# Tuning a minibinder against a bacterial AraC/XylS-type domain

The surface this binder covers is mostly helical, with a stretch of loop alongside, and it mixes aromatic and aliphatic side chains with charged ones. It belongs to a bacterial HTH araC/xylS-type domain-containing protein, and the sequence shown may be a single domain of that protein.

Target sequence: MEKRDRKYRRFYCEKFKRMKIEGIKRIIKSNECYCFSLPCICEKAGIKYNTMRIWFKGFEKESLKDFYQGCRLKYSIELLRNKDYKISSIAYEVGFKNEEHFIRWFKKKTSETPDKFSYIKIGHGKYL

Starting minibinder, 63 residues: SEEEPERIRRRIVEYEADEAMEVSRELVSSAEGPEEALEAMRRGGFIGDELYELLRRRLRRED

The two are predicted to dock like this:
């Protein structure tokens, strides 16, 4: 009887953590939340930031911050494919206060500036 | 403004509800049905009142 109750309690505890982690992952992947800090996003899910960091690391192979920054980079590259977007607009869309911070961060992540990445990897400069 | 933060919160709740509904379906064989599973999850503290009510509404629409 106690073993069965302990098994069910552990099962529900793990399911709750997984539910909260998937909610956070999906809202980050939706690309709608970069105007909010990562701690703020966790607060909206009802979980303290440090608690979510621990849970996420325990269930996933990467840190919550690395996951967030990876999705942010993927979205940045997606926006770069739309040649109608200015770099400054992309910077604000992905949550940077100014273009300079975005360029520095992007270069750190990809080894290329956004402009050079767009020219070399996407091919925008070939026709202009 | 307050509309943007509340919209994001509600969307997170909808994503959580998708996962919780899958959990309730997995537990049906150990309960007398999905509604009993939801109540057990609520009594156990695994889901709160807002999510519980949302899931109950989803379950009733499917019937």
């Amino acid at each position: 009887m106690e073993k069965r109750d302990r098994k069910y309690r552990r099962f529900y505890c793990e399911k709750f953590k997984r539910m909260k982690i998937e909610g956070i992952k999906r809202i980050i992947k939706s690309n709608e939340c970069y105007c909010f800090s990562l701690p703020c996003i966790c607060e909206k899910a009802g979980i303290k930031y440090n608690t979510m960091r621990i849970w996420f690391k325990g269930f996933e192979k990467e840190s919550l911050k690395d996951f967030y920054q990876g999705c942010r980079l993927k979205y940045s590259i997606e926006l770069l494919r739309n040649k109608d977007y200015k770099i400054s607009s992309i910077a604000y869309e992905v949550g940077f206060k100014n273009e300079e911070h975005f360029i520095r961060w992007f270069k750190k992540k990809t080894s290329e500036t956004p402009d050079k990445f767009s020219y070399i990897k996407i091919g925008h400069g070939k026709y202009l | 403004s307050e509309e943007e933060p509340e919209r994001i919160r509600r969307r997170i709740v909808e994503y959580e509800a998708d996962e919780a509904m899958e959990v309730s379906r997995e537990l049906v064989s150990s309960a007398e049905g999905p509604e009993e599973a939801l109540e057990a999850m609520r009594r156990g503290g695994f889901i709160g009142d807002e999510l519980y009510e949302l899931l109950r509404r989803r379950l009733r629409r499917e019937d």

All structures and binding outcomes here come from computation, and none has been measured. Each step mutates the best design so far and is compared with it.

## 1. P5→D

P5→D, in the binder's first helix, is predicted to stabilize the complex. The starting design has no reliable placement on the target, whereas this variant settles with D5 against target F36 and in a salt bridge with target K44. The new charge pair probably helps, and removing a proline may also suit the helix. D5 is carried forward.

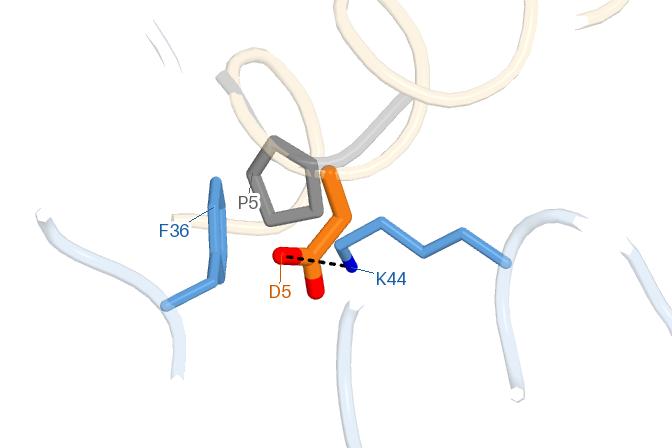
P5→D beside target F36 and K44, with the old side chain in gray, the new one in orange and target residues in blue. The close-ups each come from a single predicted structure, whose polar contacts are dashed; the text goes by what most predictions agree on, which may be fewer bonds.

## 2. E4→R/D5→T/F46→K

Together, E4→R/D5→T/F46→K give a large predicted loss, and the binder no longer has a dependable pose. Its E4 and D5 had rested on target F36, with D5 also pairing with K44. Binder F46, in a loop, had nestled against target Y12, K15, F16 and M19. Both ends of the interface change at once, so no single mutation can be blamed.

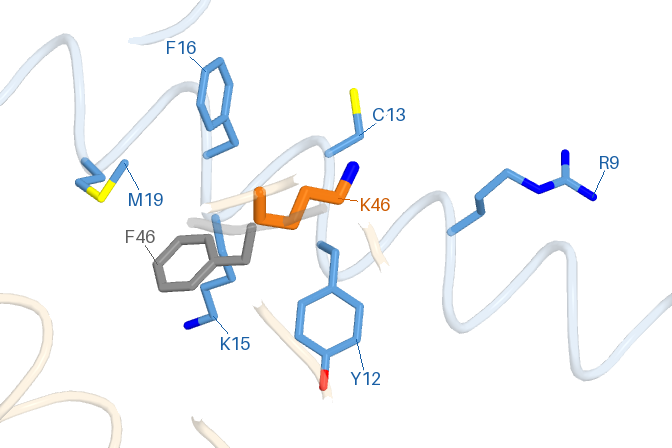
F46→K, overlaid on the earlier design's pose, near target Y12, K15, F16 and M19.

## 3. R11→Y/I12→Q/I47→V

R11→Y/I12→Q/I47→V is predicted to destabilize the complex greatly, leaving its arrangement uncertain. In the first helix, binder R11 had formed a salt bridge with target E32, and I12 had lain against target I27, K44 and A45. Binder I47, in a loop, only grazed target M19. Losing a charge pair and making a nonpolar contact polar are both plausible costs, but this step cannot separate them.

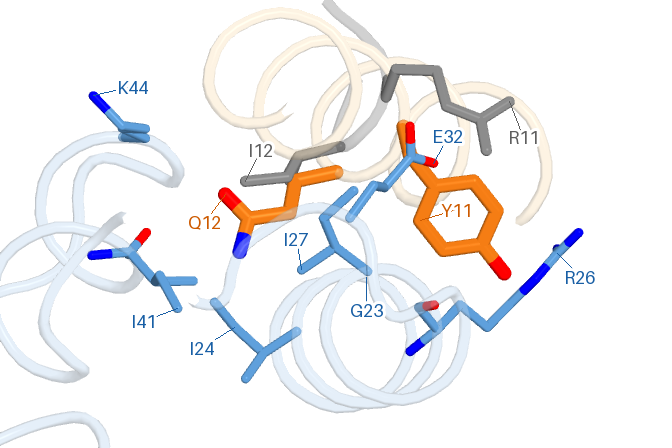
I12→Q and R11→Y, overlaid on the earlier design's pose, near target I27, E32 and K44.

## 4. F46→R

On its own, F46→R brings a large predicted loss. No clear binding position survives the removal of the binder's ring from target Y12, K15, F16 and M19. That patch is largely aromatic and hydrophobic, and an arginine would probably fill it poorly while bringing positive charge near K15.

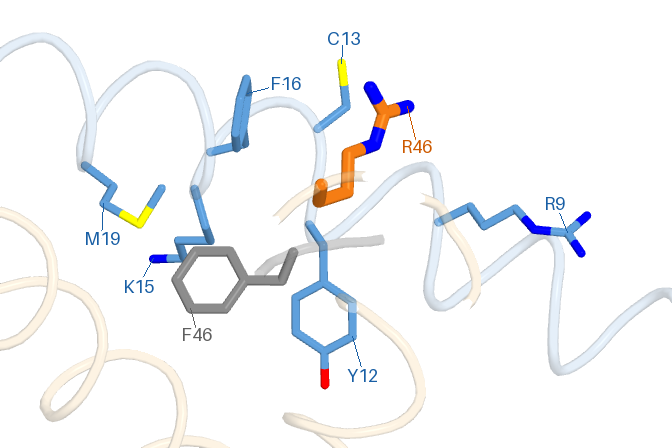
F46→R with target Y12, K15, F16 and M19.

## 5. F46→Q

The model predicts that F46→Q also destabilizes the complex severely, again without a trustworthy pose. Glutamine is neutral, so charge repulsion cannot be the whole explanation at this binder position. What it shares with arginine and lysine is the lack of a broad nonpolar face to lay against target Y12, F16 and M19.

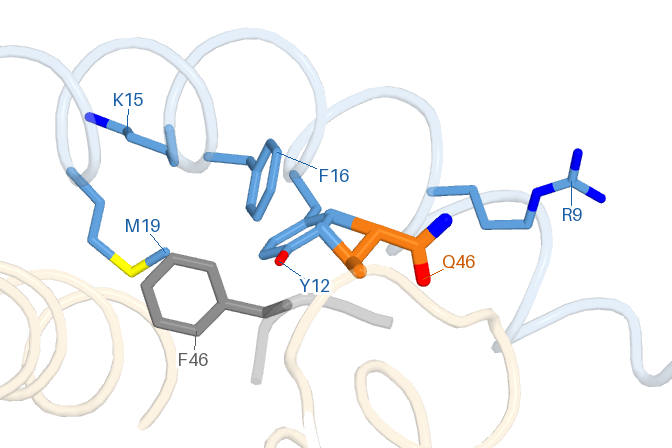
F46→Q with target Y12, K15, F16 and M19.

## 6. E16→M

A large predicted loss follows E16→M, and the binder's placement becomes unclear. Binder E16, midway along the first helix, lies against target M19 and K20 and forms a salt bridge with the lysine. Methionine can offer nonpolar contact but no charge, which suggests that the salt bridge matters.

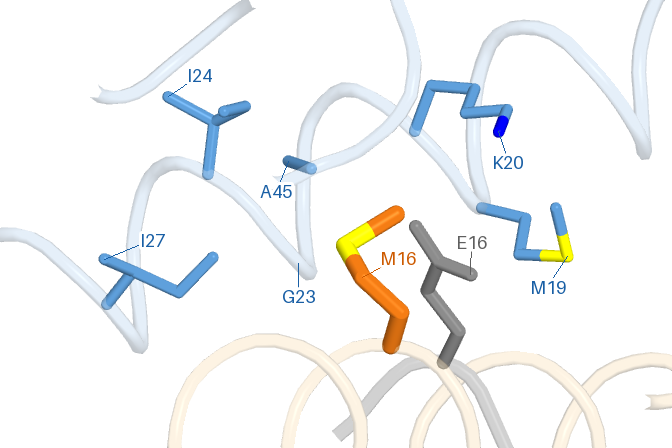
E16→M among target M19, K20, G23 and I27.

## 7. A40→G

A40→G leaves predicted stability about the same. Binder A40, in the second helix, only brushes target Y12. The glycine brushes Y8 and Y12, and neighboring binder M41 now rests on Y12. The methyl group seems to contribute little, and the best design so far keeps A40.

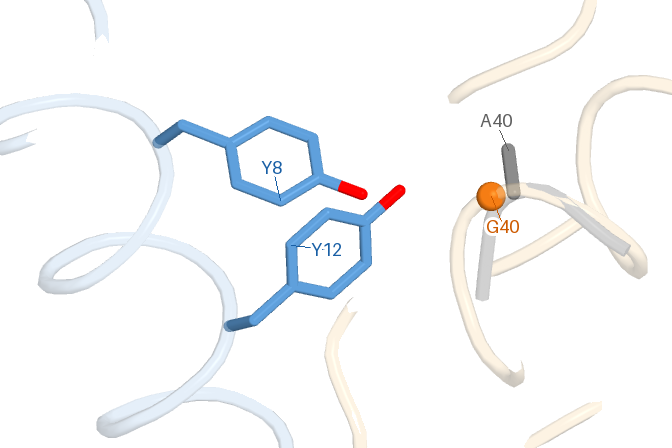
A40→G near target Y8 and Y12.

## 8. E16→V

With E16→V, the complex is predicted to be far less stable and has no well-defined pose. Like methionine, valine cannot replace the salt bridge to target K20. It is also short and branched close to the backbone, which tends to suit helices poorly, though the missing charge is what the two variants have in common.

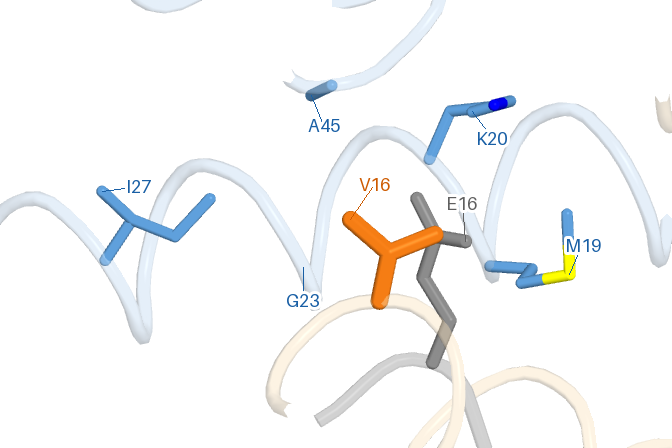
E16→V near target M19, K20 and G23.

## 9. D5→R

D5→R produces a large predicted loss, and the model can no longer place the binder with confidence. The aspartate had touched target F36 and paired with target K44. Arginine would put a positive charge beside that lysine, probably turning attraction into repulsion. This supports the idea that charge contributed in step 1.

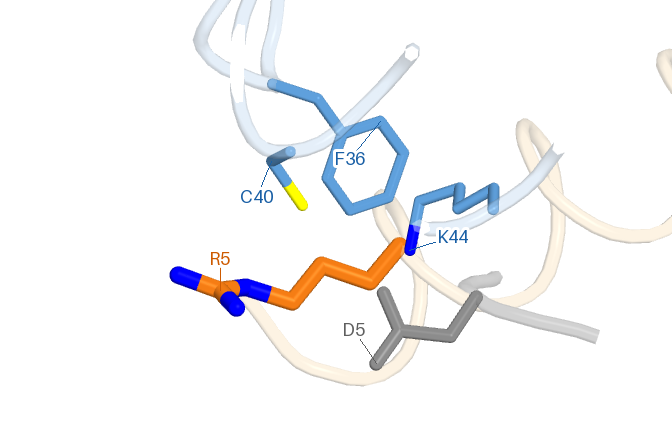
D5→R, overlaid on the earlier design's pose, near target F36, C40 and K44.

## 10. E16→Q/A20→V/M41→N

The combination E16→Q/A20→V/M41→N is predicted to destabilize the complex sharply, with no settled pose. Glutamine keeps roughly the shape of binder E16 but cannot make its salt bridge to target K20. Binder A20 and M41 had only light contact with target M19 and Y12, respectively. The result fits a need for charge at position 16, although the other mutations may contribute.

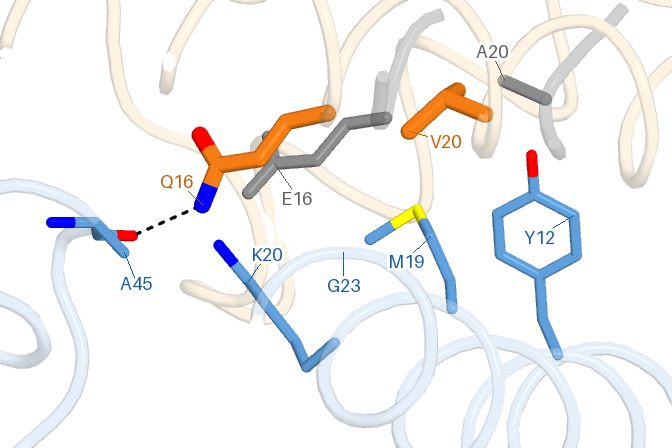
E16→Q and A20→V near target Y12, M19 and K20.

## 11. Y15→L/E19→V/F46→R

Y15→L/E19→V/F46→R is a large predicted loss that leaves the binding position unresolved. In the first helix, binder Y15 had leaned on target R26 and I27, and binder E19 on target M19 and E22. Since F46→R alone already disrupts the modelled complex, this step says little about the other two positions.

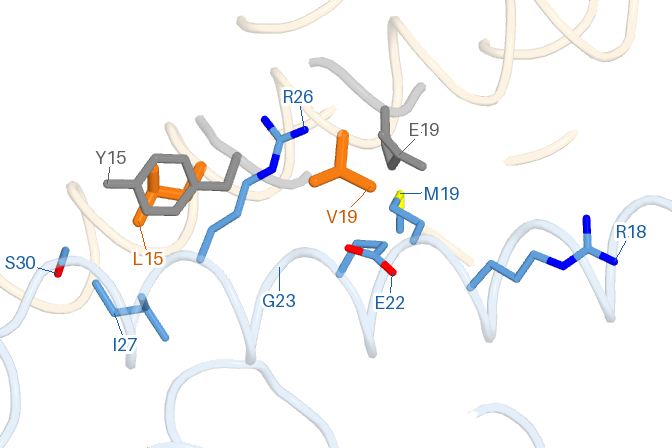
E19→V and Y15→L near target M19, E22, R26 and I27.

## 12. E32→G

E32→G is predicted to stabilize the complex greatly. This binder loop position makes no lasting contact with the target as either glutamate or glycine, but binder V23 now rests against target F11. Glycine can adopt backbone angles that other residues find difficult, so it may let the loop and adjoining helices settle differently. That is a guess, as the contacts do not explain so large a change. G32 joins D5 in the best design so far.

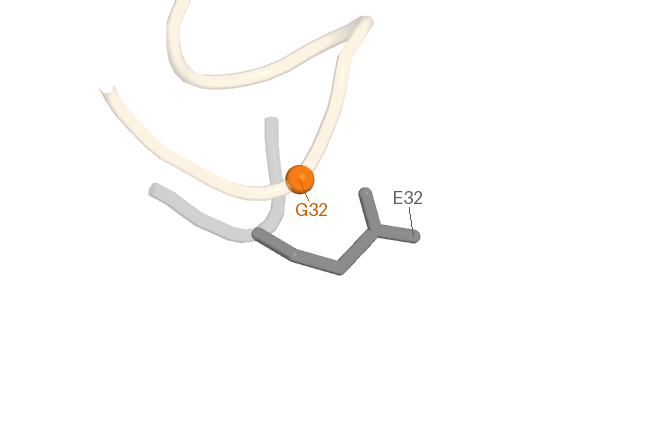
E32→G in the binder, with no target residue near enough to be drawn.

## 13. E16→M

Now in a design carrying G32, E16→M gives a large predicted loss. This time the binder finds a pose, but a shifted one. M16 lies against target K20, G23, I27 and A45, and binder R9, I12 and Y15 pick up contacts with target K44, C33 and S30, respectively.

The salt bridge to target K20 disappears, as do those from binder D5 to target K44 and from binder R7 to target E32. Binder E4 also leaves target F36. The new packing apparently cannot make up for these charge pairs, and E16 may help hold the whole helix in position.

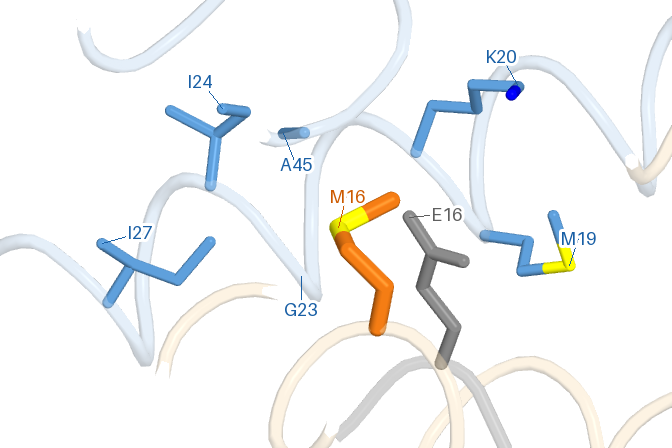
E16→M with target K20, G23, I27 and A45.

## 14. E16→R

E16→R is predicted to destabilize the complex heavily, and no reliable pose emerges. The mutation removes the binder's salt bridge to target K20 and would set a like charge beside it. Nonpolar and positive replacements have now both fared badly, pointing to the negative charge as the useful feature.

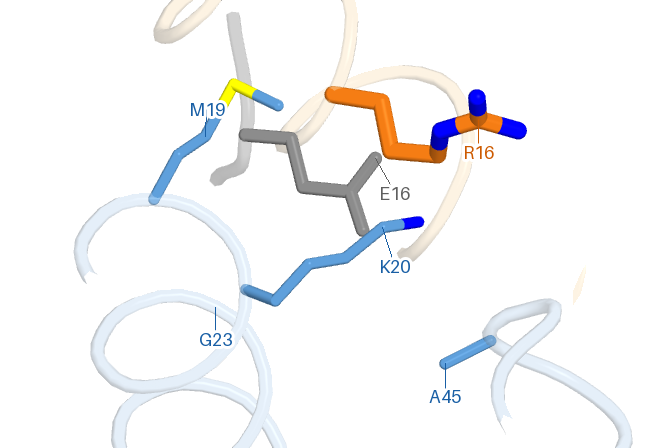
E16→R near target M19, K20 and G23.

## 15. I8→V/E16→M/A40→G

For I8→V/E16→M/A40→G, the result is a predicted loss, though a milder one than for E16→M alone. The pose shifts, with M16 making the contacts seen in step 13 and the same salt bridges breaking. In the first helix, binder I8 had touched target I27, E32, F36 and K44, whereas V8 meets C33, C35 and F36. Binder G40 just grazes target Y8. Either added mutation, or both, might soften the loss.

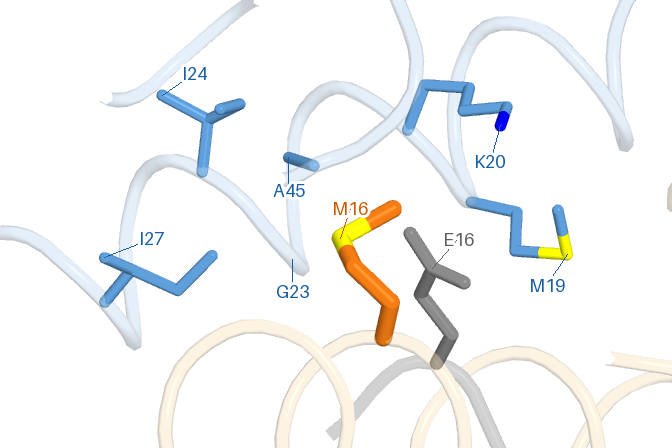
E16→M, from step 15, near target K20, G23, I27 and A45.

## 16. E16→M/G33→S/R61→E

A large predicted loss comes with E16→M/G33→S/R61→E. Binder positions 33, in a loop, and 61, in the third helix, have no persistent target contact before or after. The pose shifts, and the contacts gained and lost match step 13, so E16→M is the likely cause.

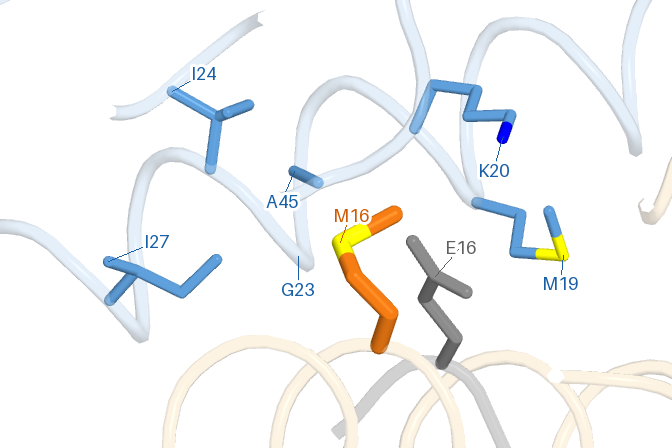
E16→M, from step 16, beside target K20, G23, I27 and A45.

## 17. A40→G

Applied to the design with G32, A40→G makes no appreciable predicted difference. Alanine and glycine both merely skim target Y12. As in step 7, this binder position seems to sit at the rim of the interface, and A40 stays.

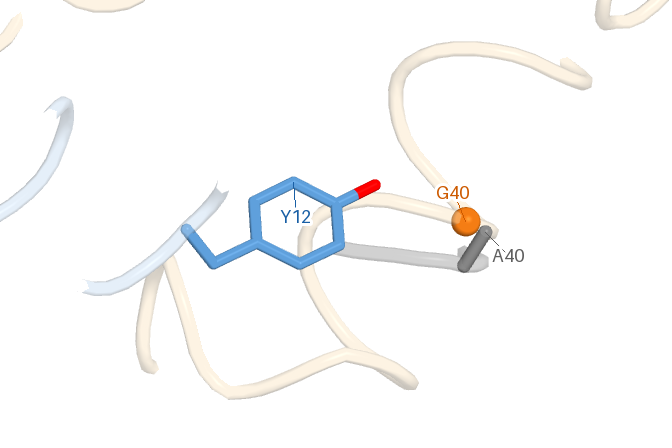
A40→G beside target Y12.

## 18. E3→S/I8→V/E22→R

E3→S/I8→V/E22→R yields a predicted gain. Binder position 3, in the N-terminal loop, stays clear of the target. V8 keeps the isoleucine's contacts with target I27, F36 and K44 and exchanges target E32 for C33. Binder R7 gains a hydrogen bond to the backbone of target E32, perhaps because the smaller valine leaves room, and binder R9 now lies against target K44.

Other changes look unfavorable. Binder E22 had no steady contact, but R22 sits near the like charges of target K15 and R18, and binder R9 brings its own charge close to K44. Binder D5 loses contact with target F36, and binder V23 with target F11. No one mutation can be credited, and all three are carried forward.

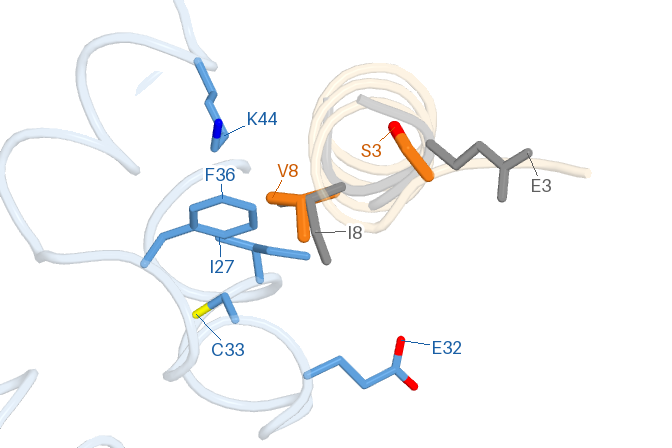
I8→V and E3→S with target I27, E32, C33, F36 and K44.

## The resulting design

The best design overall carries E3→S/P5→D/I8→V/E22→R/E32→G. It has a confidently modelled interface and shows a large predicted gain over the start.

Final sequence: SESEDERVRRRIVEYEADEAMRVSRELVSSAGGPEEALEAMRRGGFIGDELYELLRRRLRRED

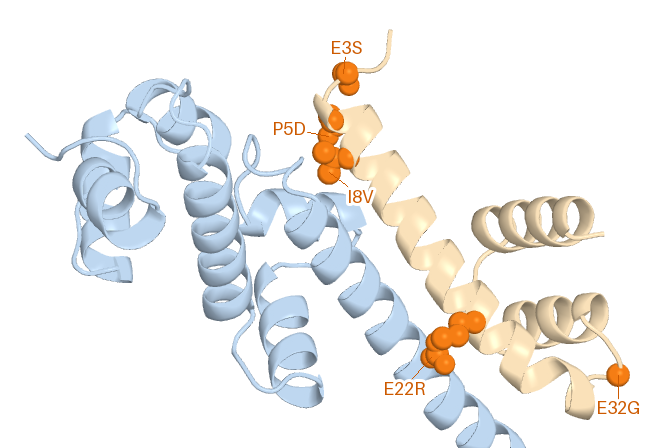
The whole final complex, with the target in pale blue, the binder in pale orange and side chains that differ from the start as orange spheres.

## What this target wants from a binder

The predictions favor a long helix that meets the target's lysines with acidic side chains, especially binder D5 at target K44 and binder E16 at target K20. They also favor a large hydrophobic ring at binder position 46, against target Y12, K15, F16 and M19. These positions have the clearest support from single mutations.

Other modelled contacts were tested only in combination or not at all. Binder R7 and R11 pair with target E32, binder D18 with target R26, and binder E26 with target K15. Nonpolar contact comes from binder V8, I12 and Y15 around target I27, from binder L27 and M41 at target Y12, and from binder L51 at target M19. Away from the interface, the predictions favor glycine at binder position 32, while position 40 accepts alanine or glycine.

They argue against positive charge at binder positions 5 and 16, against trading E16's salt bridge for nonpolar packing, and against polar or charged replacements for F46.